Q: What are the two sequences?

A: The target is a bacterial TIGR03618 family F420-dependent PPOX class oxidoreductase: MPEMTPDEIDALLREPQIAVLSTANAKGRPEGSPVWFHYDGTAFRVLVHRDSRKARNVRENPQVSVTIDTRSAPYRGIVFRGIARLSGPNPKFRRDLAHRYLGSETGERYLAATRAMDTEDALVTIDVKSSYSWDYSKGF

The starting design is a 71-residue minibinder: MDEEELKQKVRRLELAIIPFLDNFTDTDDDDDSPDDPESEKVFKDFLKFALELAKEIKKEFKKLKKKKKKK

Structure prediction before any mutation:
């Protein structure tokens, strides 16, 4: 199965993809849901509400995975596994993330409409430990 | 506005929903379910934003249909 190179992974993740963040509580009950993210080559950053199921799960069990794949041809994707940490709200990162996904104009309108999240967010930082990828365009 | 710019606006509306999916799809059975008025207000404010964006998309779609008729 052909994998992506590091440069191809960086290019895929530079675009505002939707990731599925998978978490589990201390008993191993899983949850997966789509999130916005930023990836810097070694770590993911994701914002969640501080009282969300994702935040509760990370507090109980820091082991997580992040899955990104394309929803149309060319089909390619990657799963990361890593260790998550929570920290408090980060309004600058929230702004940067909204601009990344919505553009500056729509992003600013979104930020104004959801201003309470400036203080109700929690930042999830995920240090990547391993990954595997696929690129069907290479082996077809 | 052309067809590609309209598609981008629709995509942005789609993307804007992602951070709030937990707020109205979380069916957690734990006893600490949030009953926080602040969370409800944020969701209602988000819905107002989403409705405004949808109205803008509708206006632009009508403009595109008008341009296509003239061709």
């Amino acid at each position: 199965m052909p994998e992506m190179t590091p440069d191809e992974i960086d290019a895929l993740l530079r675009e505002p993809q939707i990731a599925v963040l998978s978490t589990a509580n201390a008993k191993g009950r899983p949850e997966g849901s789509p999130v916005w993210f930023h990836y810097d080559g070694t770590a993911f950053r994701v914002l969640v509400h501080r009282d969300s199921r994702k935040a509760r799960n990370v507090r109980e069990n820091p082991q997580v995975s992040v899955t990104i794949d394309t929803r149309s041809a060319p089909y390619r994707g990657i799963v990361f596994r890593g260790i998550a940490r929570l920290s408090g709200p980060n309004p600058k990162f929230r702004r940067d993330l909204a601009h990344r996904y919505l553009g500056s104009e729509t992003g600013e309108r979104y930020l104004a409409a959801t201003r309470a999240m400036d203080t109700e967010d929690a930042l999830v930082t995920i240090d990547v430990k391993s990954s595997y990828s696929w690129d069907y365009s290479k082996g077809f | 506005m052309d067809e590609e710019e309209l598609k981008q606006k629709v995509r942005r509306l789609e993307l804007a929903i992602i951070p709030f999916l937990d707020n109205f799809t979380d069916t957690d059975d734990d006893d600490d379910s949030p009953d926080d008025p602040e969370s409800e207000k944020v969701f209602k404010d988000f819905l107002k934003f989403a409705l405004e964006l949808a109205k803008e998309i509708k206006k632009e779609f009508k403009k595109l249909k008008k341009k296509k008729k003239k061709k």

All structures and binding changes here are computed, and none is confirmed by measurement.

Q: Where does the binder sit?

A: Its first helix lies across target Ile18, Pro34, Trp36, Tyr101 and Leu102. An acidic loop reaches target Arg53, and the second helix covers the target helix running from Arg109 to Met117.

Q: The first trial is Arg11Leu/Pro19Phe/Leu21Phe/Asp45Trp. Is predicted binding impaired?

A: Yes, severely, and no reliable binding mode emerges. Binder Pro19 and Leu21, in the first helix, originally touch target Trp36 and Pro34, while Arg11 and Asp45 are peripheral. The added rings may crowd the interface, but no replacement can be singled out.

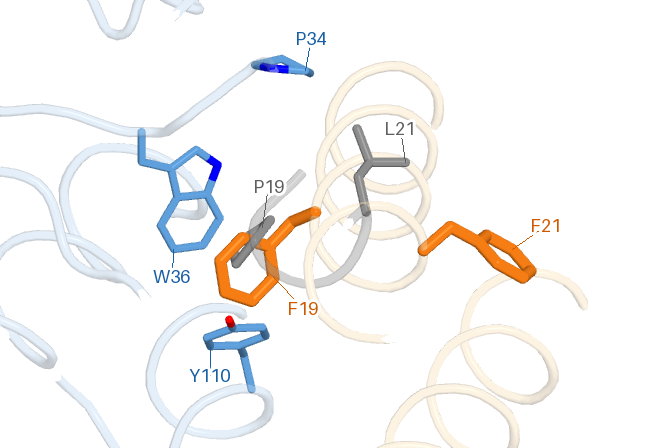
Pro19Phe/Leu21Phe overlaid on the earlier pose near target Pro34 and Trp36, with old side chains gray, new ones orange and target residues blue. Dashes in these pictures mark polar contacts in a single prediction; only those that persist from model to model count as bonds in the text.

Q: What does Val42Leu mean for binding?

A: Predicted binding is essentially unaltered. In the second helix, the longer side chain keeps target Met117 and trades Ala116 for Thr114, apparently an even exchange.

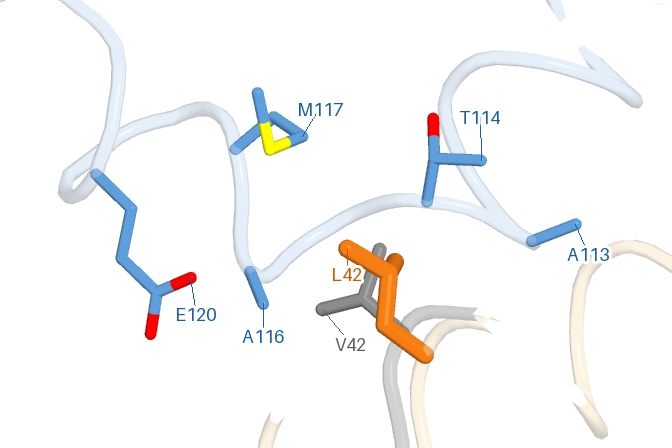
Val42Leu beside target Thr114, Ala116 and Met117.

Q: What is the effect of Ala16Arg, in brief?

A: Strongly negative, with no dependable complex predicted. Binder Ala16 rests against target Leu102, where a long, charged side chain probably has no room.

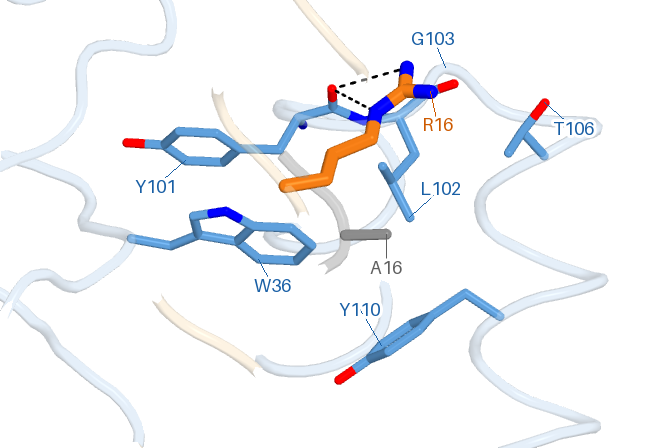
Ala16Arg near target Leu102 and Tyr110.

Q: Does Ala16Lys/Asp26Asn/Asp30Gln/Ser39Leu gain or lose affinity?

A: It is predicted to lose a great deal, and its placement is uncertain. Binder Asp26, Asp30 and Ser39 only graze the target beforehand. Another long cation facing target Leu102 is the likeliest cause, though it is not isolated here.

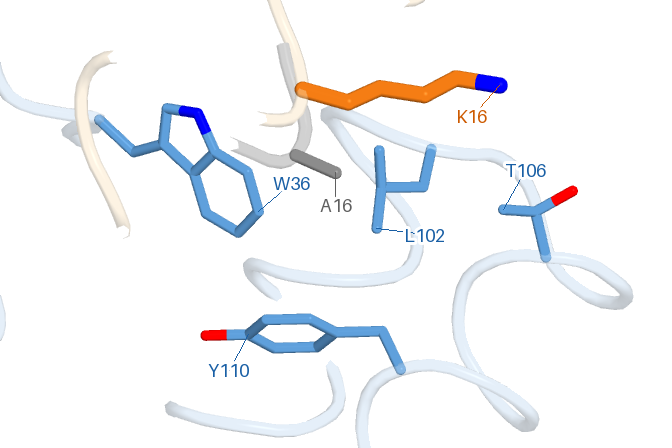
Ala16Lys near target Leu102 and Tyr110.

Q: Does Arg12Tyr/Pro19Tyr/Asp22Ala/Asn23Asp weaken binding?

A: Not at all; predicted binding is greatly enhanced, and this becomes the working design. In the first helix, Tyr12 gives up arginine's hydrogen bond to the target Leu102 backbone but lies against Tyr101, Leu102 and Thr106. Binder Tyr19 keeps target Trp36, adds Val35 and hydrogen-bonds to the Leu47 backbone.

Binder Ala22 touches target Pro34, shedding both a likely repulsion from Glu31 and a salt bridge to Lys54. Binder Asp23 takes over that bridge and hydrogen-bonds to the target His49 backbone, which Asn23 did not steadily reach. Broader packing and a better-placed charge plausibly help, but the four replacements share the credit.

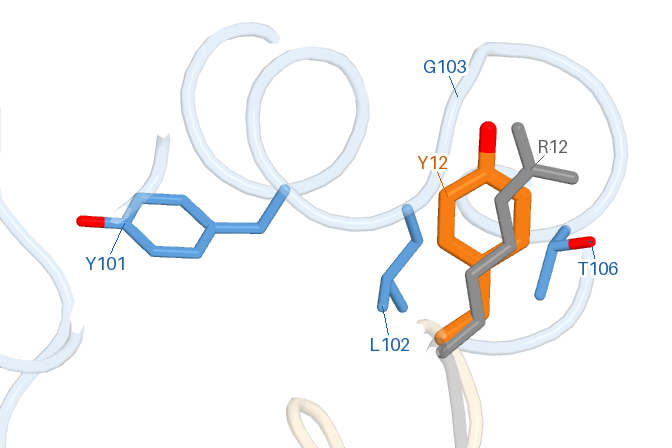
Arg12Tyr against target Tyr101, Leu102 and Thr106.

Q: What follows from Glu52Asp?

A: Computed binding stays about the same. This second-helix position only brushes target Arg109 with either acid, so length seems unimportant.

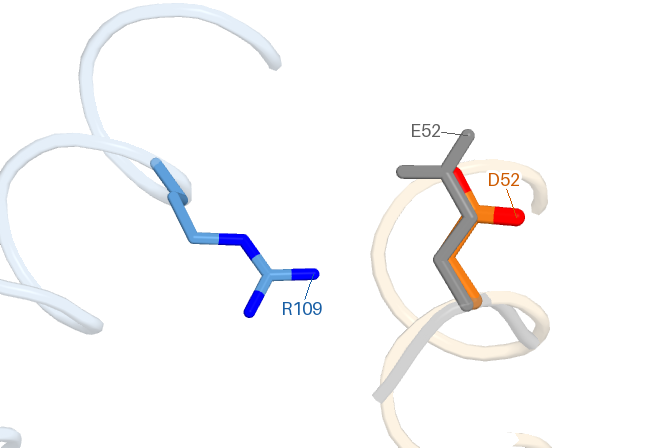
Glu52Asp near target Arg109.

Q: And the effect of Glu52Gly?

A: Neutral, by prediction. The marginal contact with target Arg109 persists, suggesting the acid contributes little.

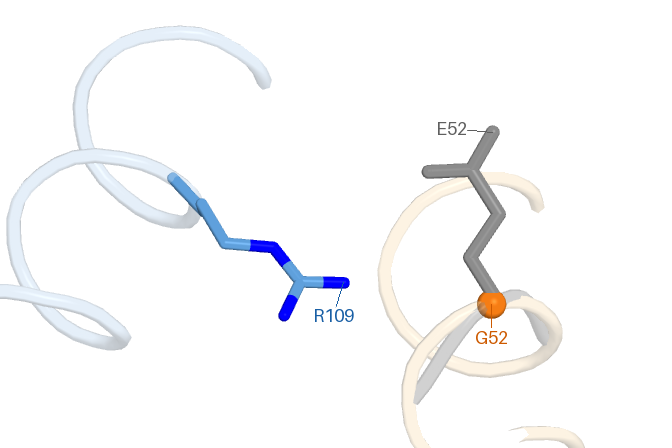
Glu52Gly near target Arg109.

Q: Is affinity gained or lost with Lys9Pro/Asp45Pro/Phe46Tyr/Phe49Met?

A: A large loss is predicted, with no trustworthy arrangement of the pair. Prolines may disrupt both binder helices. The variant also alters Phe46 and Phe49, which cover target Tyr110 in the working design, so the causes cannot be separated.

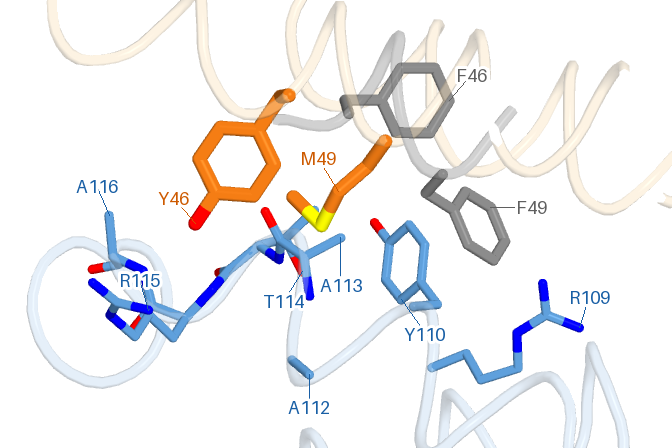
Phe46Tyr/Phe49Met overlaid on the earlier pose near target Arg109, Tyr110 and Ala113.

Q: Is binding impaired by Lys9His/Thr27His/Asp28Gln/Phe49Tyr?

A: Yes, heavily, in the prediction. In the binder's loop, Gln28 loses aspartate's salt bridge to target Arg56, and His27 touches His49 and Ser52 in place of a backbone hydrogen bond to Arg53. Binder Tyr49 loses target Thr106, which His9 skims. Weaker loop anchoring may matter, despite a new bridge from binder Asp30 to target Arg53.

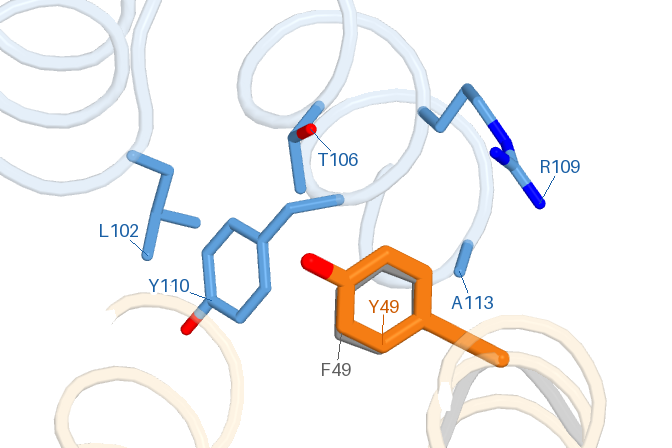
Phe49Tyr beside target Thr106, Arg109, Tyr110 and Ala113.

Q: How would you summarise Asp26Asn?

A: Predicted binding is preserved. This loop residue keeps its hydrogen bonds to the backbone of target Arg53 and Lys54. It loses the Lys54 salt bridge but now hydrogen-bonds to Glu31, formerly a like charge, so the changes may cancel.

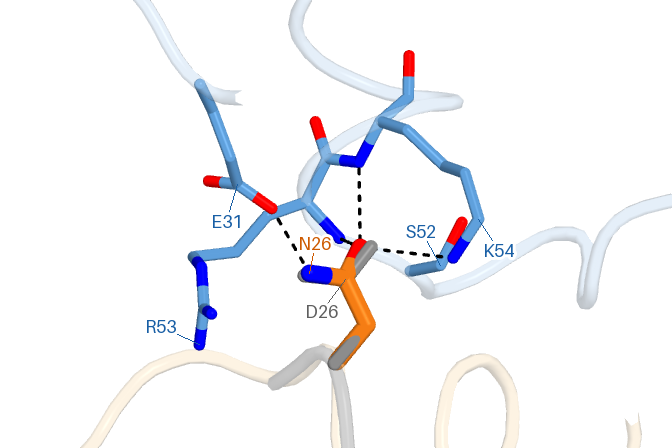
Asp26Asn among target Glu31, Ser52, Arg53 and Lys54.

Q: What does Leu15Ala/Thr27Ile/Asp29Thr/Pro37Lys do?

A: Little, as modelled. Binder Ala15 loses leucine's packing with target Ile18 and Tyr101 but keeps its backbone hydrogen bond to Trp36. Binder Ile27 trades the target Arg53 bond for contact with His49, and positions 29 and 37 stay unengaged. Leucine appears dispensable, at least in this combination.

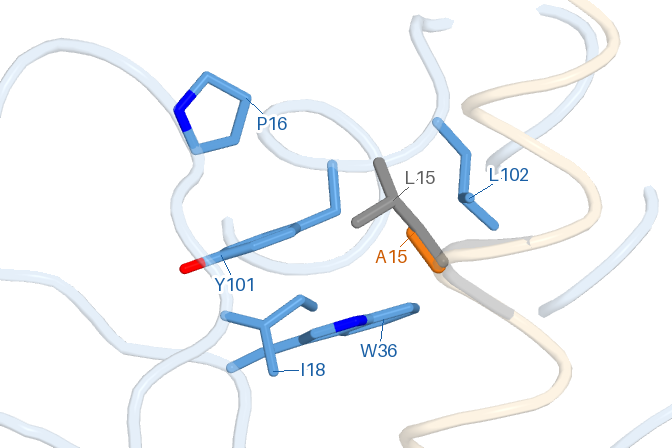
Leu15Ala near target Ile18, Trp36 and Tyr101.

Q: Does Leu15Ile gain or lose affinity against the working design?

A: It loses predicted affinity. Isoleucine keeps leucine's contacts and adds target Leu102, while binder Ile18 parts from target Ile18. Branching close to the backbone may shift the helix, though the contacts do not settle this.

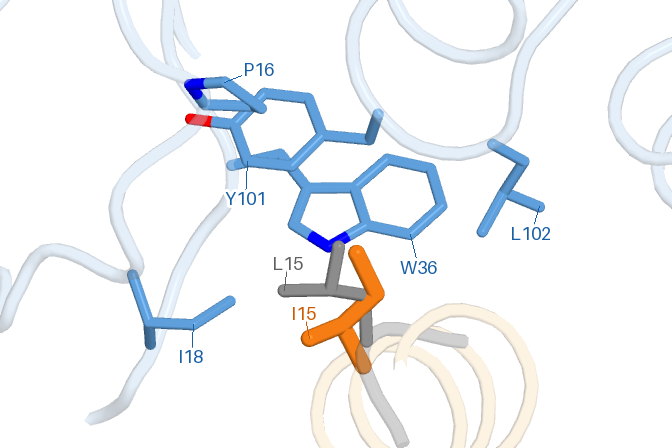
Leu15Ile near target Ile18, Tyr101 and Leu102.

Q: Does binding suffer with Leu15Lys/Asp26Asn/Val42Ile/Phe46Trp?

A: Yes, the predicted drop is large. Binder Lys15 hydrogen-bonds to the target Pro16 backbone but abandons Ile18 and Tyr101. Binder Ile42 and Trp46 pick up target Ala116 and Thr114, while binder Ala16 loses target Tyr110. Asn26 behaves as it does alone, so suspicion falls on charge in a hydrophobic patch or on added second-helix bulk.

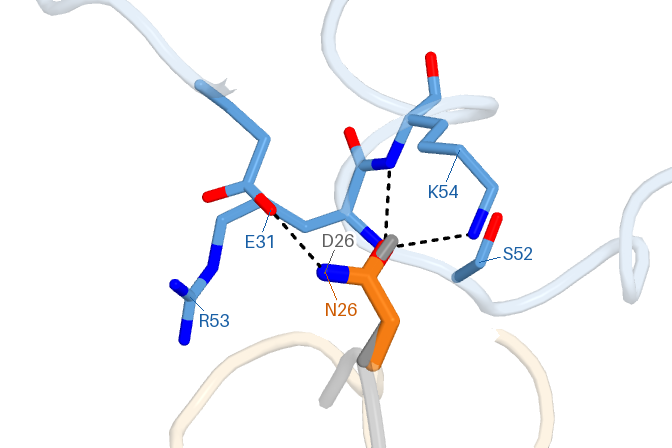
Asp26Asn beside target Glu31, Arg53 and Lys54.

Q: What is the consequence of Asp29Leu?

A: No real change is predicted. Neither side chain at this loop position steadily meets the target.

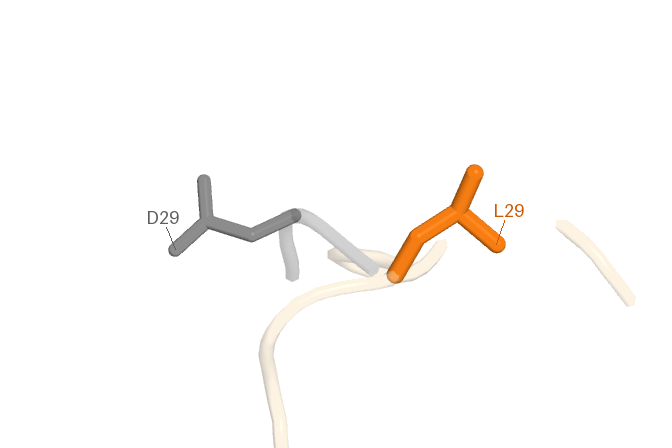
Asp29Leu, with the old binder overlaid on the new pose and no target residue near enough to draw.

Q: What is the net effect of Ile18Pro/Asp29Phe/Asp45Asn/Lys67Asn?

A: Neutral in the model. Binder Pro18 keeps target Pro34 but loses target Ile18. Binder Phe29 reaches target His49, Asn45 settles against target Ala113, and binder position 67 stays clear. Gains may offset losses.

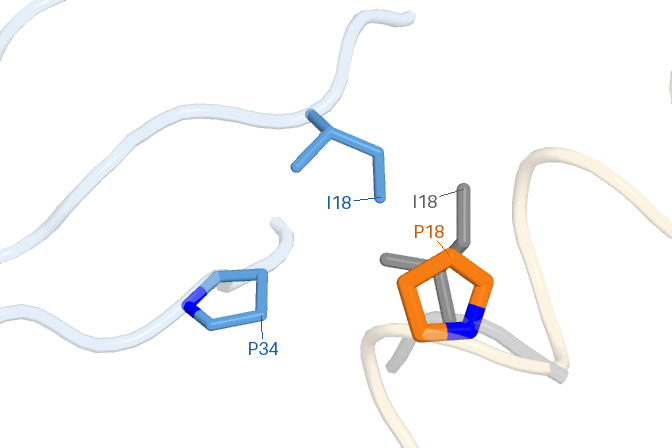
Ile18Pro beside target Ile18 and Pro34.

Q: On the current working design, does Val42Leu gain or lose affinity?

A: It gains predicted affinity and is carried forward. Binder Val42 now only skims target Ala116, whereas leucine reaches Thr114, and binder Asp45 closes against target Ala113. The same replacement is neutral in the starting design, where valine already touches target Ala116 and Met117. It may now fill a gap left by the first-helix changes.

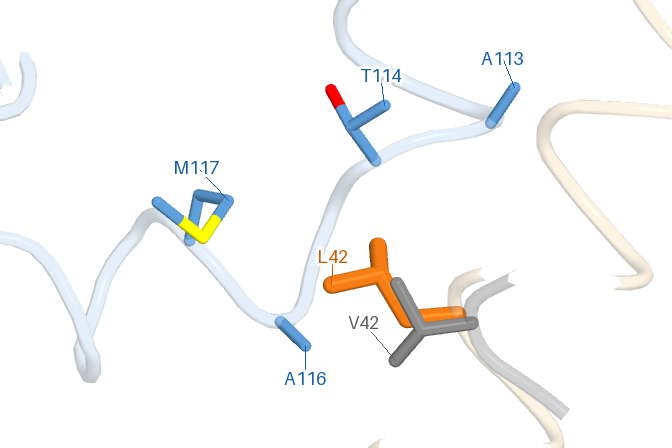
Val42Leu near target Ala113, Thr114 and Ala116.

Q: Is binding impaired by Tyr12His?

A: No, it is predicted to hold. The smaller ring loses target Tyr101 and Thr106 but stays on Leu102 and hydrogen-bonds to its backbone, perhaps compensating.

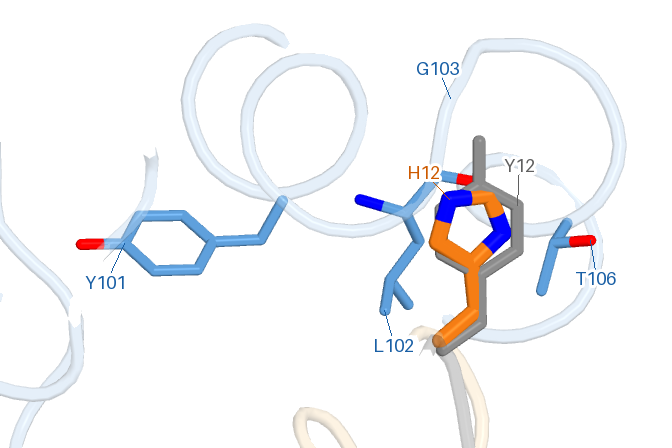
Tyr12His near target Tyr101, Leu102 and Thr106.

Q: What does Leu15Ile/Phe20Leu/Asp23Leu/Asp26His do to binding?

A: Predicted binding is sharply reduced, with no credible docked position. Binder Asp23 and Asp26 can no longer form salt bridges with target Lys54, and the Phe20 ring that touches target Thr114 is gone. Ile15 is already unfavorable alone, so several losses probably combine.

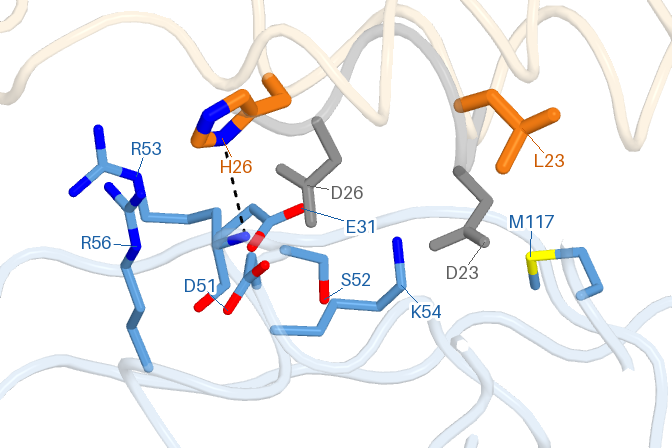
Asp23Leu/Asp26His near target Ser52, Arg53 and Lys54.

Q: Which design comes out best overall?

A: The one carrying Arg12Tyr/Pro19Tyr/Asp22Ala/Asn23Asp/Val42Leu, predicted to bind far better than the start, with a confidently modelled interface: MDEEELKQKVRYLELAIIYFLADFTDTDDDDDSPDDPESEKLFKDFLKFALELAKEIKKEFKKLKKKKKKK

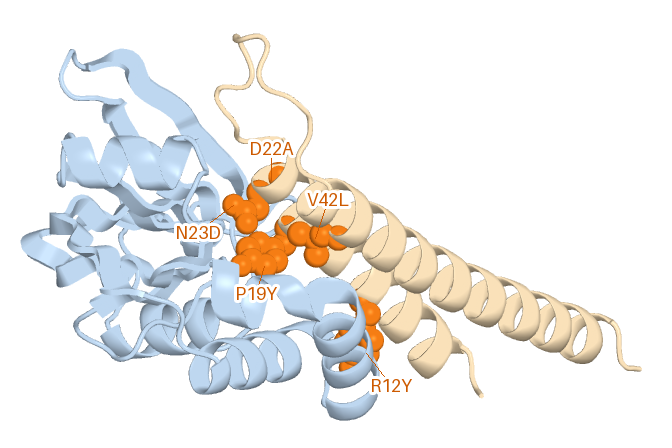
The final complex, with the target pale blue, the binder pale orange and side chains that differ from the start as orange spheres.

Q: What does this target want from a binder?

A: The predictions favor a snug, largely nonpolar first helix. That means tyrosine or histidine at binder position 12 against target Leu102, leucine at 15, and alanine at 16. Tyr19 over target Val35 and Trp36, Ala22 by target Pro34, and Asp23 by target His49 and Lys54 are supported as a group with Tyr12.

In the loop, they favor aspartate or asparagine at 26 and keeping Asp28 by target Arg53 and Arg56. The second helix is best served by Leu42 against target Thr114, with Phe46 and Phe49 retained over target Tyr110. Binder positions 29 and 52 look permissive.

They argue against long cations at 16 and isoleucine at 15. Less certainly, since these changes come in groups, they disfavor lysine at 15, prolines at 9 and 45, and removing the acids at 23 and 28.